The target is a YchJ family protein from Pedobacter chitinilyticus. Its binding site spans helices, strands and loops, mixing aromatic and charged side chains.

Target sequence: MICSCSSGKPYAQCCEVYHLKEALPQSAELLMRSRYSAYALHLIDYLWDTTHPAKRQLYNKVDMAQWARANHWLKLEIVSAKKHVVEFKAYYQKGLQQYVHHERSQFKKEKEQWYYFSGDHFH

The binder is a nanobody, starting as: QVQLVESVGGLVQPGDSLRLSCAASGPNFDDYNFAWFRQVPGKEREFVSHIRKNGRKAYADSVEGRFTISRDSAKRTVYLQMNTLAPEDTAAYYCAADESDPPWYFESGVYDSWGQGTLVTVSS

Backbone model:
């Protein structure tokens, strides 16, 4: 099965190793791809665990689950990827309507582990 | 599309309370989530508080315990009760609305609709 992160690789050879905690993403981009795939697979604990601890309490797992399940995730496009900043477009469908979530996201590395920190959203 | 108008802010003393209101005009008030943000000149807008259409609330750490957000469907109005105000609370306060209900409600980029803002000054 091709990975939903749009890498073109099989899931077992892409995001699954991160979701099973057999490896840690080694870049902000790899973390972003694994988080997109986690939304598509409804892996809420993974999304929670990869959110930076300083920001985590602003989220609610029930809300994250509701959002992930309410949308059909179509593809991920990486617009640019730098060490700490990834700009992406996430394509999804809600009912019969298609949407694009365009975000420039900040990532932080703490003790060799990357975390999602914040994002600037485009309209 | 909802239009948002904040109440007049004010100049207050440390320890004072102030209540802001945000009148929402347009259809489907009950379909919106609302938030308050604030901005000090030269800085980015800072998340203050959020209230979902189902009534659930969230607050920034800096205001939790002092500020209370609420909504009134009959009056089509959102409120921010600000207690125990300190000089650090001095800012332009903005009301914002969205329908999409994403989990990152605290990011200003989520919101398509904004009020023009109202100044709250807490003397030092």
């Amino acid at each position: 099965m091709i990975c939903s992160c749009s890498s073109g690789k099989p899931y077992a050879q892409c995001c699954e190793v991160y979701h099973l905690k057999e490896a840690l993403p080694q870049s902000a981009e790899l973390l972003m791809r694994s988080r997109y795939s986690a939304y598509a697979l409804h892996l809420i604990d993974y999304l929670w665990d990869t959110t930076h601890p300083a920001k985590r309490q602003l989220y609610n797992k029930v809300d994250m689950a509701q959002w992930a399940r309410a949308n059909h995730w179509l593809k991920l496009e990486i617009v640019s990827a730098k060490k700490h900043v990834v700009e992406f477009k996430a394509y999804y469908q809600k009912g019969l309507q298609q949407y694009v979530h365009h975000e420039r996201s900040q990532f932080k590395k703490e003790k060799e582990q990357w975390y999602y920190f914040s994002g600037d959203h485009f309209h | 599309q909802v239009q948002l108008v904040e109440s007049v802010g004010g100049l207050v003393q440390p320890g004072d309370s102030l209540r802001l209101s945000c009148a929402a005009s347009g259809p489907n008030f009950d379909d919106y989530n609302f938030a308050w943000f604030r901005q000090v000149p030269g800085k980015e807008r800072e998340f203050v508080s959020h209230i979902r259409k189902n009534g659930r609330k969230a607050y920034a750490d800096s205001v939790e315990g002092r500020f209370t957000i609420s909504r009134d469907s009959a009056k089509r109005t959102v409120y921010l009760q600000m207690n125990t105000l300190a000089p650090e609370d001095t800012a332009a306060y903005y009301c914002a609305a969205d329908e999409s209900d994403p989990p990152w409600y605290f990011e200003s980029g989520v919101y398509d609709s904004w009020g023009q803002g109202t100044l709250v000054t807490v003397s030092s």

Every structure and outcome here is computed, with nothing measured in a laboratory. Numbering is sequential along each chain, not by an antibody scheme. Edits are always to the binder, and each design builds on the best so far, called the template.

Q: Assume Pro102 to Asn and Asp112 to Ile are introduced in the CDR3 loop. Is binding predicted to drop?

A: No, it's predicted to rise, and this becomes the template. Asn102 keeps proline's contact with target Trp67, while Ile112 gives up a hydrogen bond to target His123. Binder Trp104 newly meets target Tyr39 and hydrogen-bonds to target Tyr59, so the pair may seat the loop better.

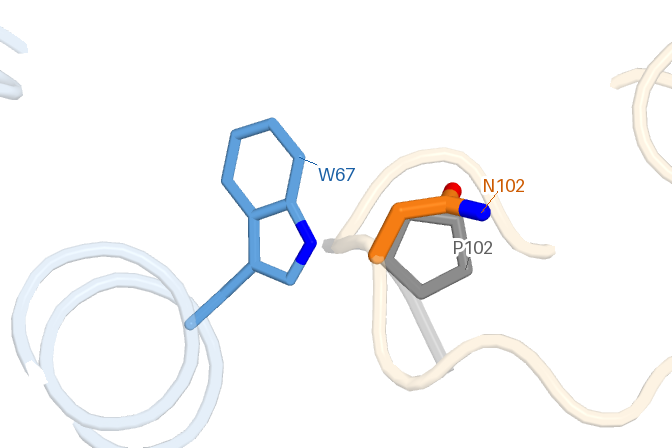
Pro102 to Asn beside target Trp67, with the old side chain gray, the new orange and the target blue. Throughout, dashed lines are the polar contacts of just the one model drawn; only those that persist from model to model count as bonds in the text.

Q: Are Glu107 to Pro, Gly109 to Thr and Val110 to Leu likely to make the binder stickier?

A: No, likely far less sticky. In the template, this CDR3 stretch touches target His121 and hydrogen-bonds through its backbone to target His123. The variant cannot be placed reliably, perhaps because adding proline and removing glycine restrict that backbone.

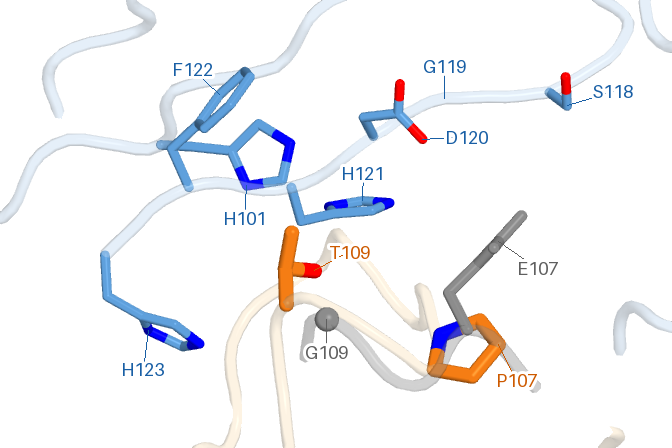
Gly109 to Thr and Glu107 to Pro, overlaid on the template's pose near target His121 and His123.

Q: Briefly: Lys57 to Thr plus Val110 to Ile, and predicted binding?

A: Essentially no effect, so the template stays. Binder position 57, in CDR2, makes no lasting contact either way, and isoleucine rests against target His121 as the similar valine does.

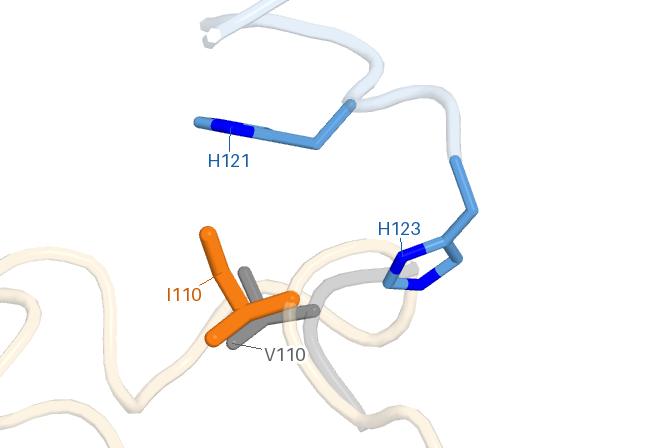
Val110 to Ile beside target His121 and His123.

Q: Claim: the variant with Asn102 to Asp and Val110 to Glu binds better than the template. Agree or disagree?

A: Disagree; it's predicted to bind far worse. No dependable pose emerges. Both edits put negative charge where neutral residues meet the rings of target Trp67 and His121, and shielding charge from water may be costly.

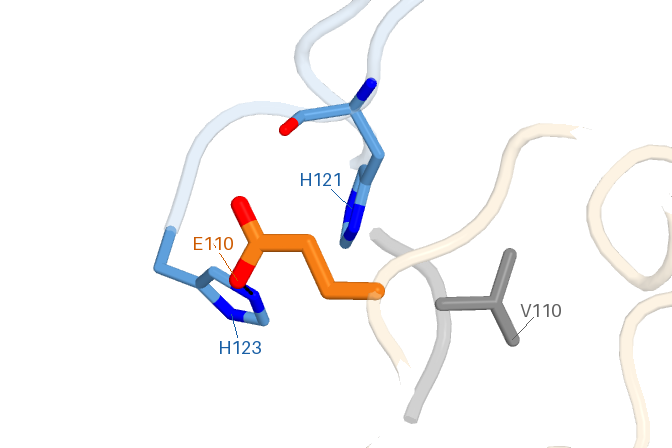
Val110 to Glu beside target His121 and His123.

Q: Would you call Arg52 to Met with Asp101 to Leu a gain or a loss for binding?

A: Seemingly a loss, as modelled. In CDR2, Met52 still touches target Asp63 but cannot form arginine's salt bridge, a plausible cause. In CDR3, Leu101 meets target Gln66, whereas aspartate grazes target Trp67 and Lys94. Binder Tyr105 also loses its packing against target Leu58.

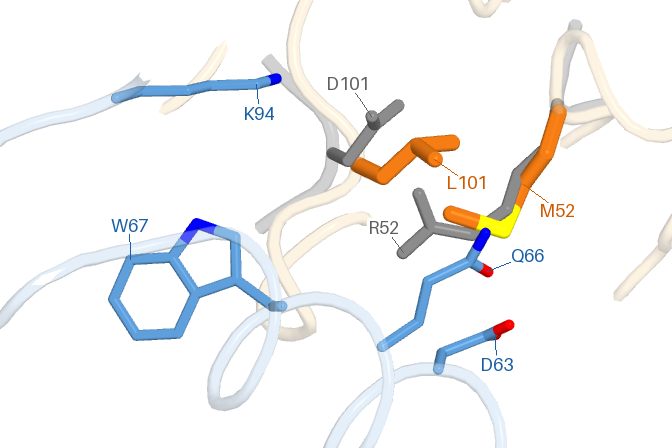
Asp101 to Leu and Arg52 to Met near target Asp63, Gln66 and Trp67.

Q: Do Pro103 to Lys and Phe106 to Met do anything to binding at all?

A: Yes, they're predicted to weaken it greatly. The template's CDR3 proline lies against target Met64 and Trp67, its phenylalanine against target Leu58 and Tyr59. The variant finds no convincing fit, possibly because charged lysine suits this greasy surface poorly.

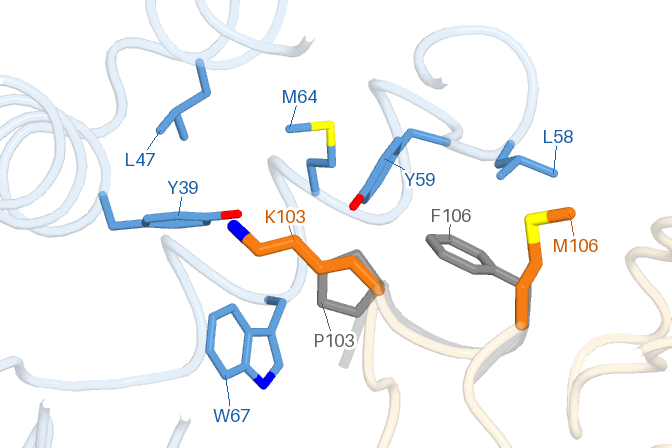
Pro103 to Lys and Phe106 to Met, overlaid on the template's pose near target Tyr59, Met64 and Trp67.

Q: Assume Arg56 to Val, Pro103 to Met and Tyr105 to Ile are introduced. Is binding predicted to drop?

A: Yes, it's predicted to drop sharply. The edits remove a CDR2 salt bridge to target Asp63 and replace CDR3 rings touching target Met64, Trp67 and Leu58. The resulting pose is uncertain, and no single edit can be blamed.

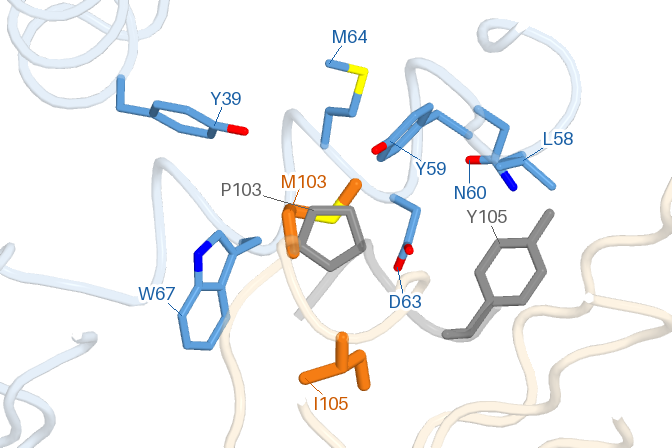
Pro103 to Met and Tyr105 to Ile near target Leu58, Met64 and Trp67.

Q: Are Trp104 to Asp and Glu107 to Gln likely to make the binder stickier?

A: No, likely about unchanged, so neither is kept. Asp104 retains hydrogen bonds to target Tyr59 and Tyr116, but sheds most of tryptophan's packing and sits near negatively charged target Glu103. Gln107 trades contact with target His121 for a hydrogen bond to the backbone of target Gly119, which may compensate.

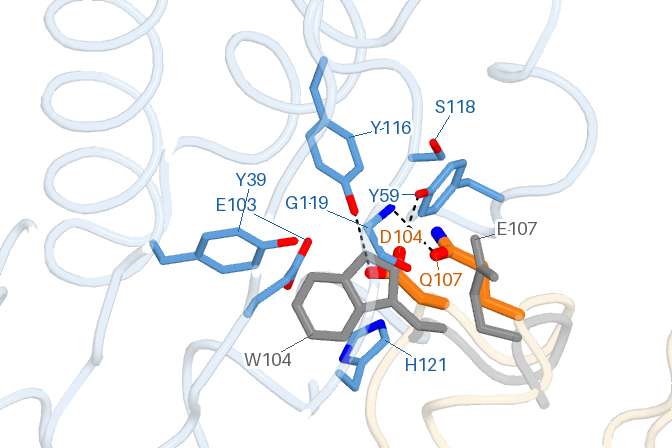
Trp104 to Asp and Glu107 to Gln near target Tyr59, Glu103, Tyr116 and Gly119.

Q: Briefly: Pro103 to Lys, Phe106 to Tyr plus Gly109 to His, and predicted binding?

A: They impair it severely. No trustworthy pose is found. Lysine again replaces the proline facing target Met64 and Trp67, though adding a hydroxyl near target Tyr59 or bulk near target His123 could also matter.

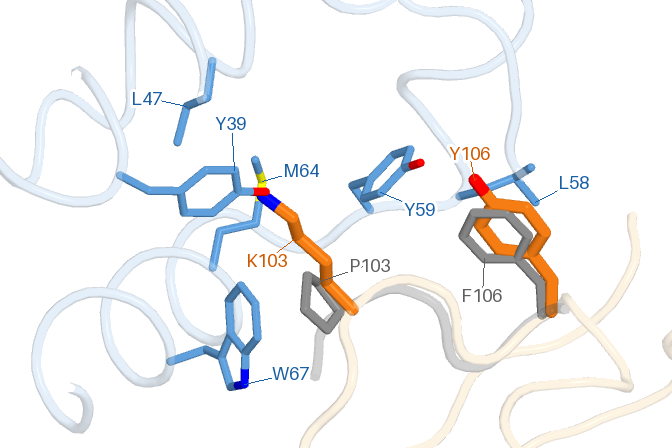
Pro103 to Lys and Phe106 to Tyr, overlaid on the template's pose near target Tyr59, Met64 and Trp67.

Q: Claim: the variant with Tyr105 to Lys and Ile112 to Lys binds better than the template. Agree or disagree?

A: Agree, it's predicted to bind better and becomes the template. Lys112 settles against target His123, which isoleucine only brushes. However, Lys105 loses tyrosine's packing and hydrogen bond with target Leu58, and binder Trp104 leaves target Tyr39, so the contacts don't readily explain the gain.

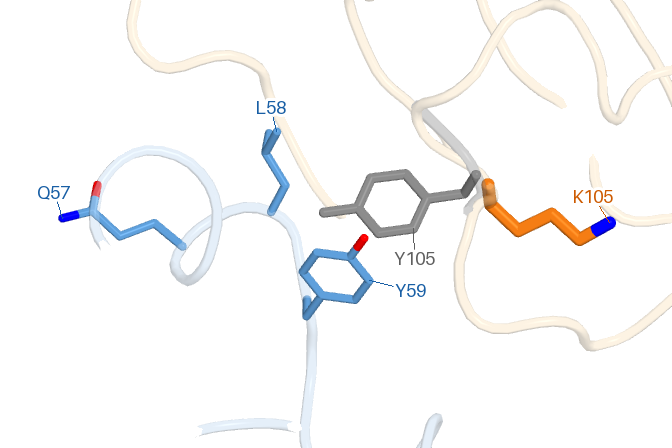
Tyr105 to Lys beside target Gln57, Leu58 and Tyr59.

Q: In your view, is Asn102 to His with Lys112 to Asp a gain or a loss for binding?

A: Seemingly a large loss, by prediction. His102 still touches target Trp67, but Asp112 lets go of target His123, and binder Trp104 stops packing against target Tyr59. The charge reversal or the bulkier histidine may unsettle CDR3.

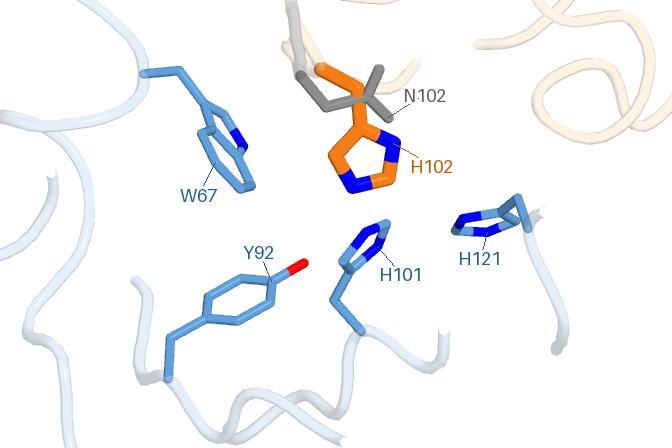
Asn102 to His near target Trp67, Tyr92 and His101.

Q: Do Arg56 to Phe and Phe106 to Gly do anything to binding at all?

A: Yes, they weaken it in the model. Phe56 reaches target Leu58 and Tyr59, which Gly106 vacates, and the binder shifts. The new packing apparently fails to repay losing Arg56's salt bridge and binder Arg52's packing, both with target Asp63.

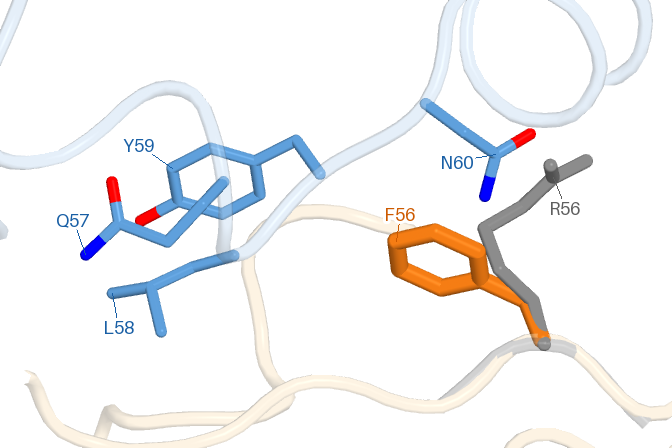
Arg56 to Phe near target Leu58, Tyr59 and Asn60, with the old binder overlaid on the new pose.

Q: Assume Asn102 to Leu and Lys112 to Asn are introduced. Is binding predicted to drop?

A: Yes, it's predicted to drop steeply. The template's residues touch target Trp67 and His123, respectively, but without a credible pose for the variant the cause stays unclear.

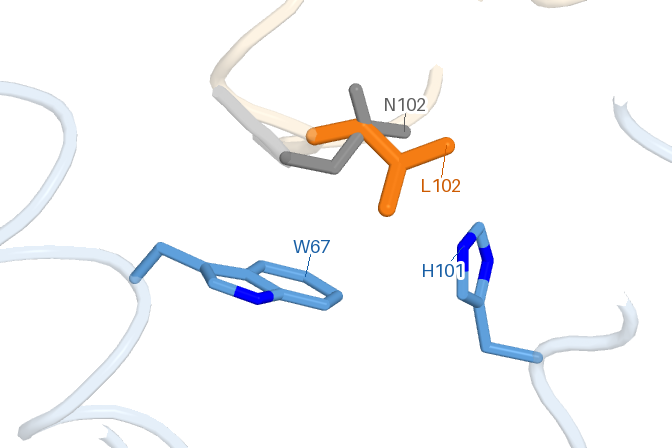
Asn102 to Leu beside target Trp67 and His101.

Q: Are Asp101 to Glu and Asn102 to Val likely to make the binder stickier?

A: No, likely less sticky. Both positions stay near target Trp67, while binder Trp104 exchanges packing against target Tyr59 for a hydrogen bond to target His121. Branched valine may suit the loop's shape less well than asparagine, though the edits aren't separated.

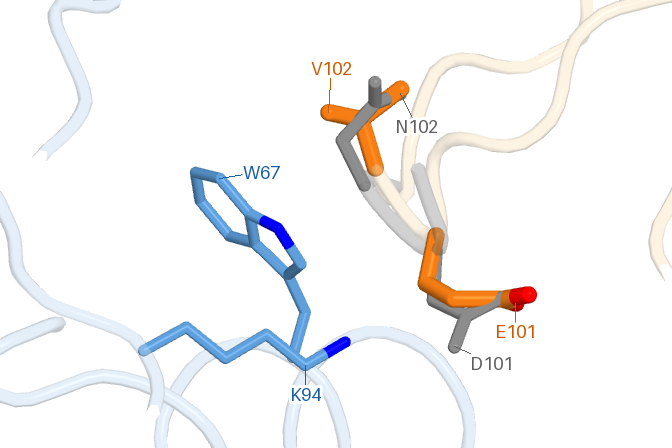
Asn102 to Val and Asp101 to Glu beside target Trp67 and Lys94.

Q: Briefly: Arg52 to Asn, Asp101 to Leu plus Tyr111 to Thr, and predicted binding?

A: They impair it greatly. The variant has no settled placement. Losing the salt bridge to target Asp63 is again a suspect, but Leu101 also recurs, and Thr111 may disturb a CDR3 backbone hydrogen bond to target His123.

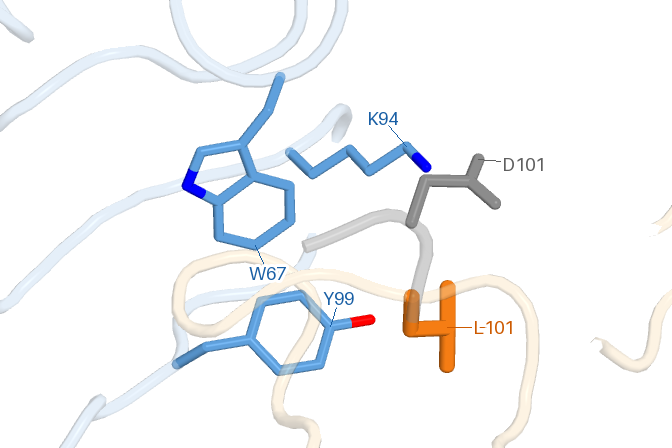
Asp101 to Leu, overlaid on the template's pose near target Trp67, Lys94 and Tyr99.

Q: Claim: the variant with Lys105 to Tyr, Phe106 to Asp and Val110 to Ile binds better than the template. Agree or disagree?

A: Agree, it's expected to bind better, and all three edits are kept. Tyr105 regains its packing and backbone hydrogen bond with target Leu58. Asp106 preserves contact with target Leu58 and Tyr59, adding a hydrogen bond to the latter and a salt bridge to target Lys55. Ile110 still meets target His121 and made no evident difference earlier, so the other two edits probably matter more.

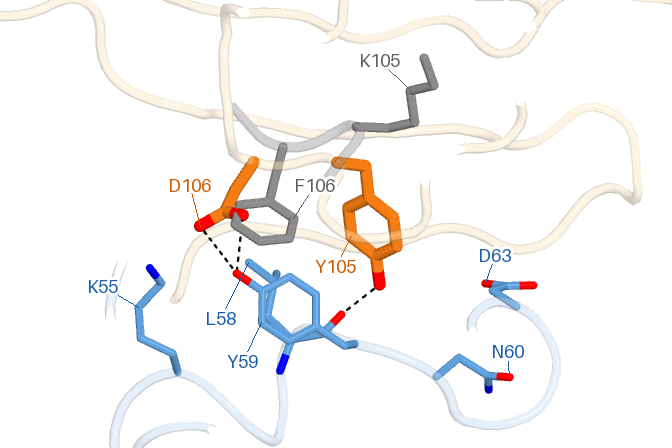
Phe106 to Asp and Lys105 to Tyr near target Lys55, Leu58 and Tyr59.

Q: Would you call Arg56 to Tyr with Pro103 to Val a gain or a loss for binding?

A: Seemingly a large loss, as computed. Val103 keeps proline's contacts, but Tyr56 swaps the salt bridge with target Asp63 for hydrogen bonds to the backbone of target Gln57 and Tyr59. Binder Arg52 also stops packing against that aspartate, suggesting a loosened CDR2 anchor, although losing proline's rigidity may contribute.

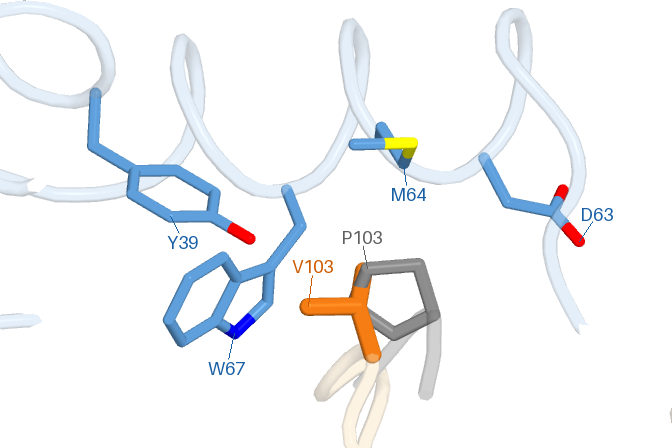
Pro103 to Val near target Asp63, Met64 and Trp67.

The best design carries Pro102 to Asn, Phe106 to Asp, Val110 to Ile and Asp112 to Lys, with binder Tyr105 restored. It is predicted to bind far better than the start, with moderate confidence in its interface.

Final sequence: QVQLVESVGGLVQPGDSLRLSCAASGPNFDDYNFAWFRQVPGKEREFVSHIRKNGRKAYADSVEGRFTISRDSAKRTVYLQMNTLAPEDTAAYYCAADESDNPWYDESGIYKSWGQGTLVTVSS

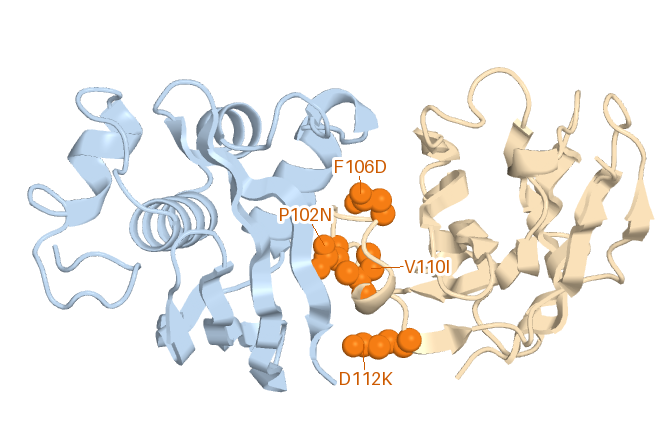
The final complex, target pale blue and binder pale orange, with side chains that differ from the start as orange spheres.

For this target, the predictions favor positive arginines at binder positions 52 and 56, paired with target Asp63. In CDR3, they favor Asn102 against target Trp67 and compact, rigid Pro103 against target Met64 and Trp67. Binder position 104 suits a hydrogen-bonding side chain among the target's tyrosines, while aromatic Tyr105 and acidic Asp106 together engage target Lys55, Leu58 and Tyr59. Near target His121 and His123, the favored binder residues are polar Glu107, small Gly109 and valine or isoleucine at 110. Lysine is favored at 112, though it has no clear contact in the final complex.

The predictions discourage removing either arginine, replacing binder Asn102, Pro103 or Gly109, and placing acids at binder positions 110 or 112. Each warning rests on combined edits, so it marks a risk rather than an isolated cause.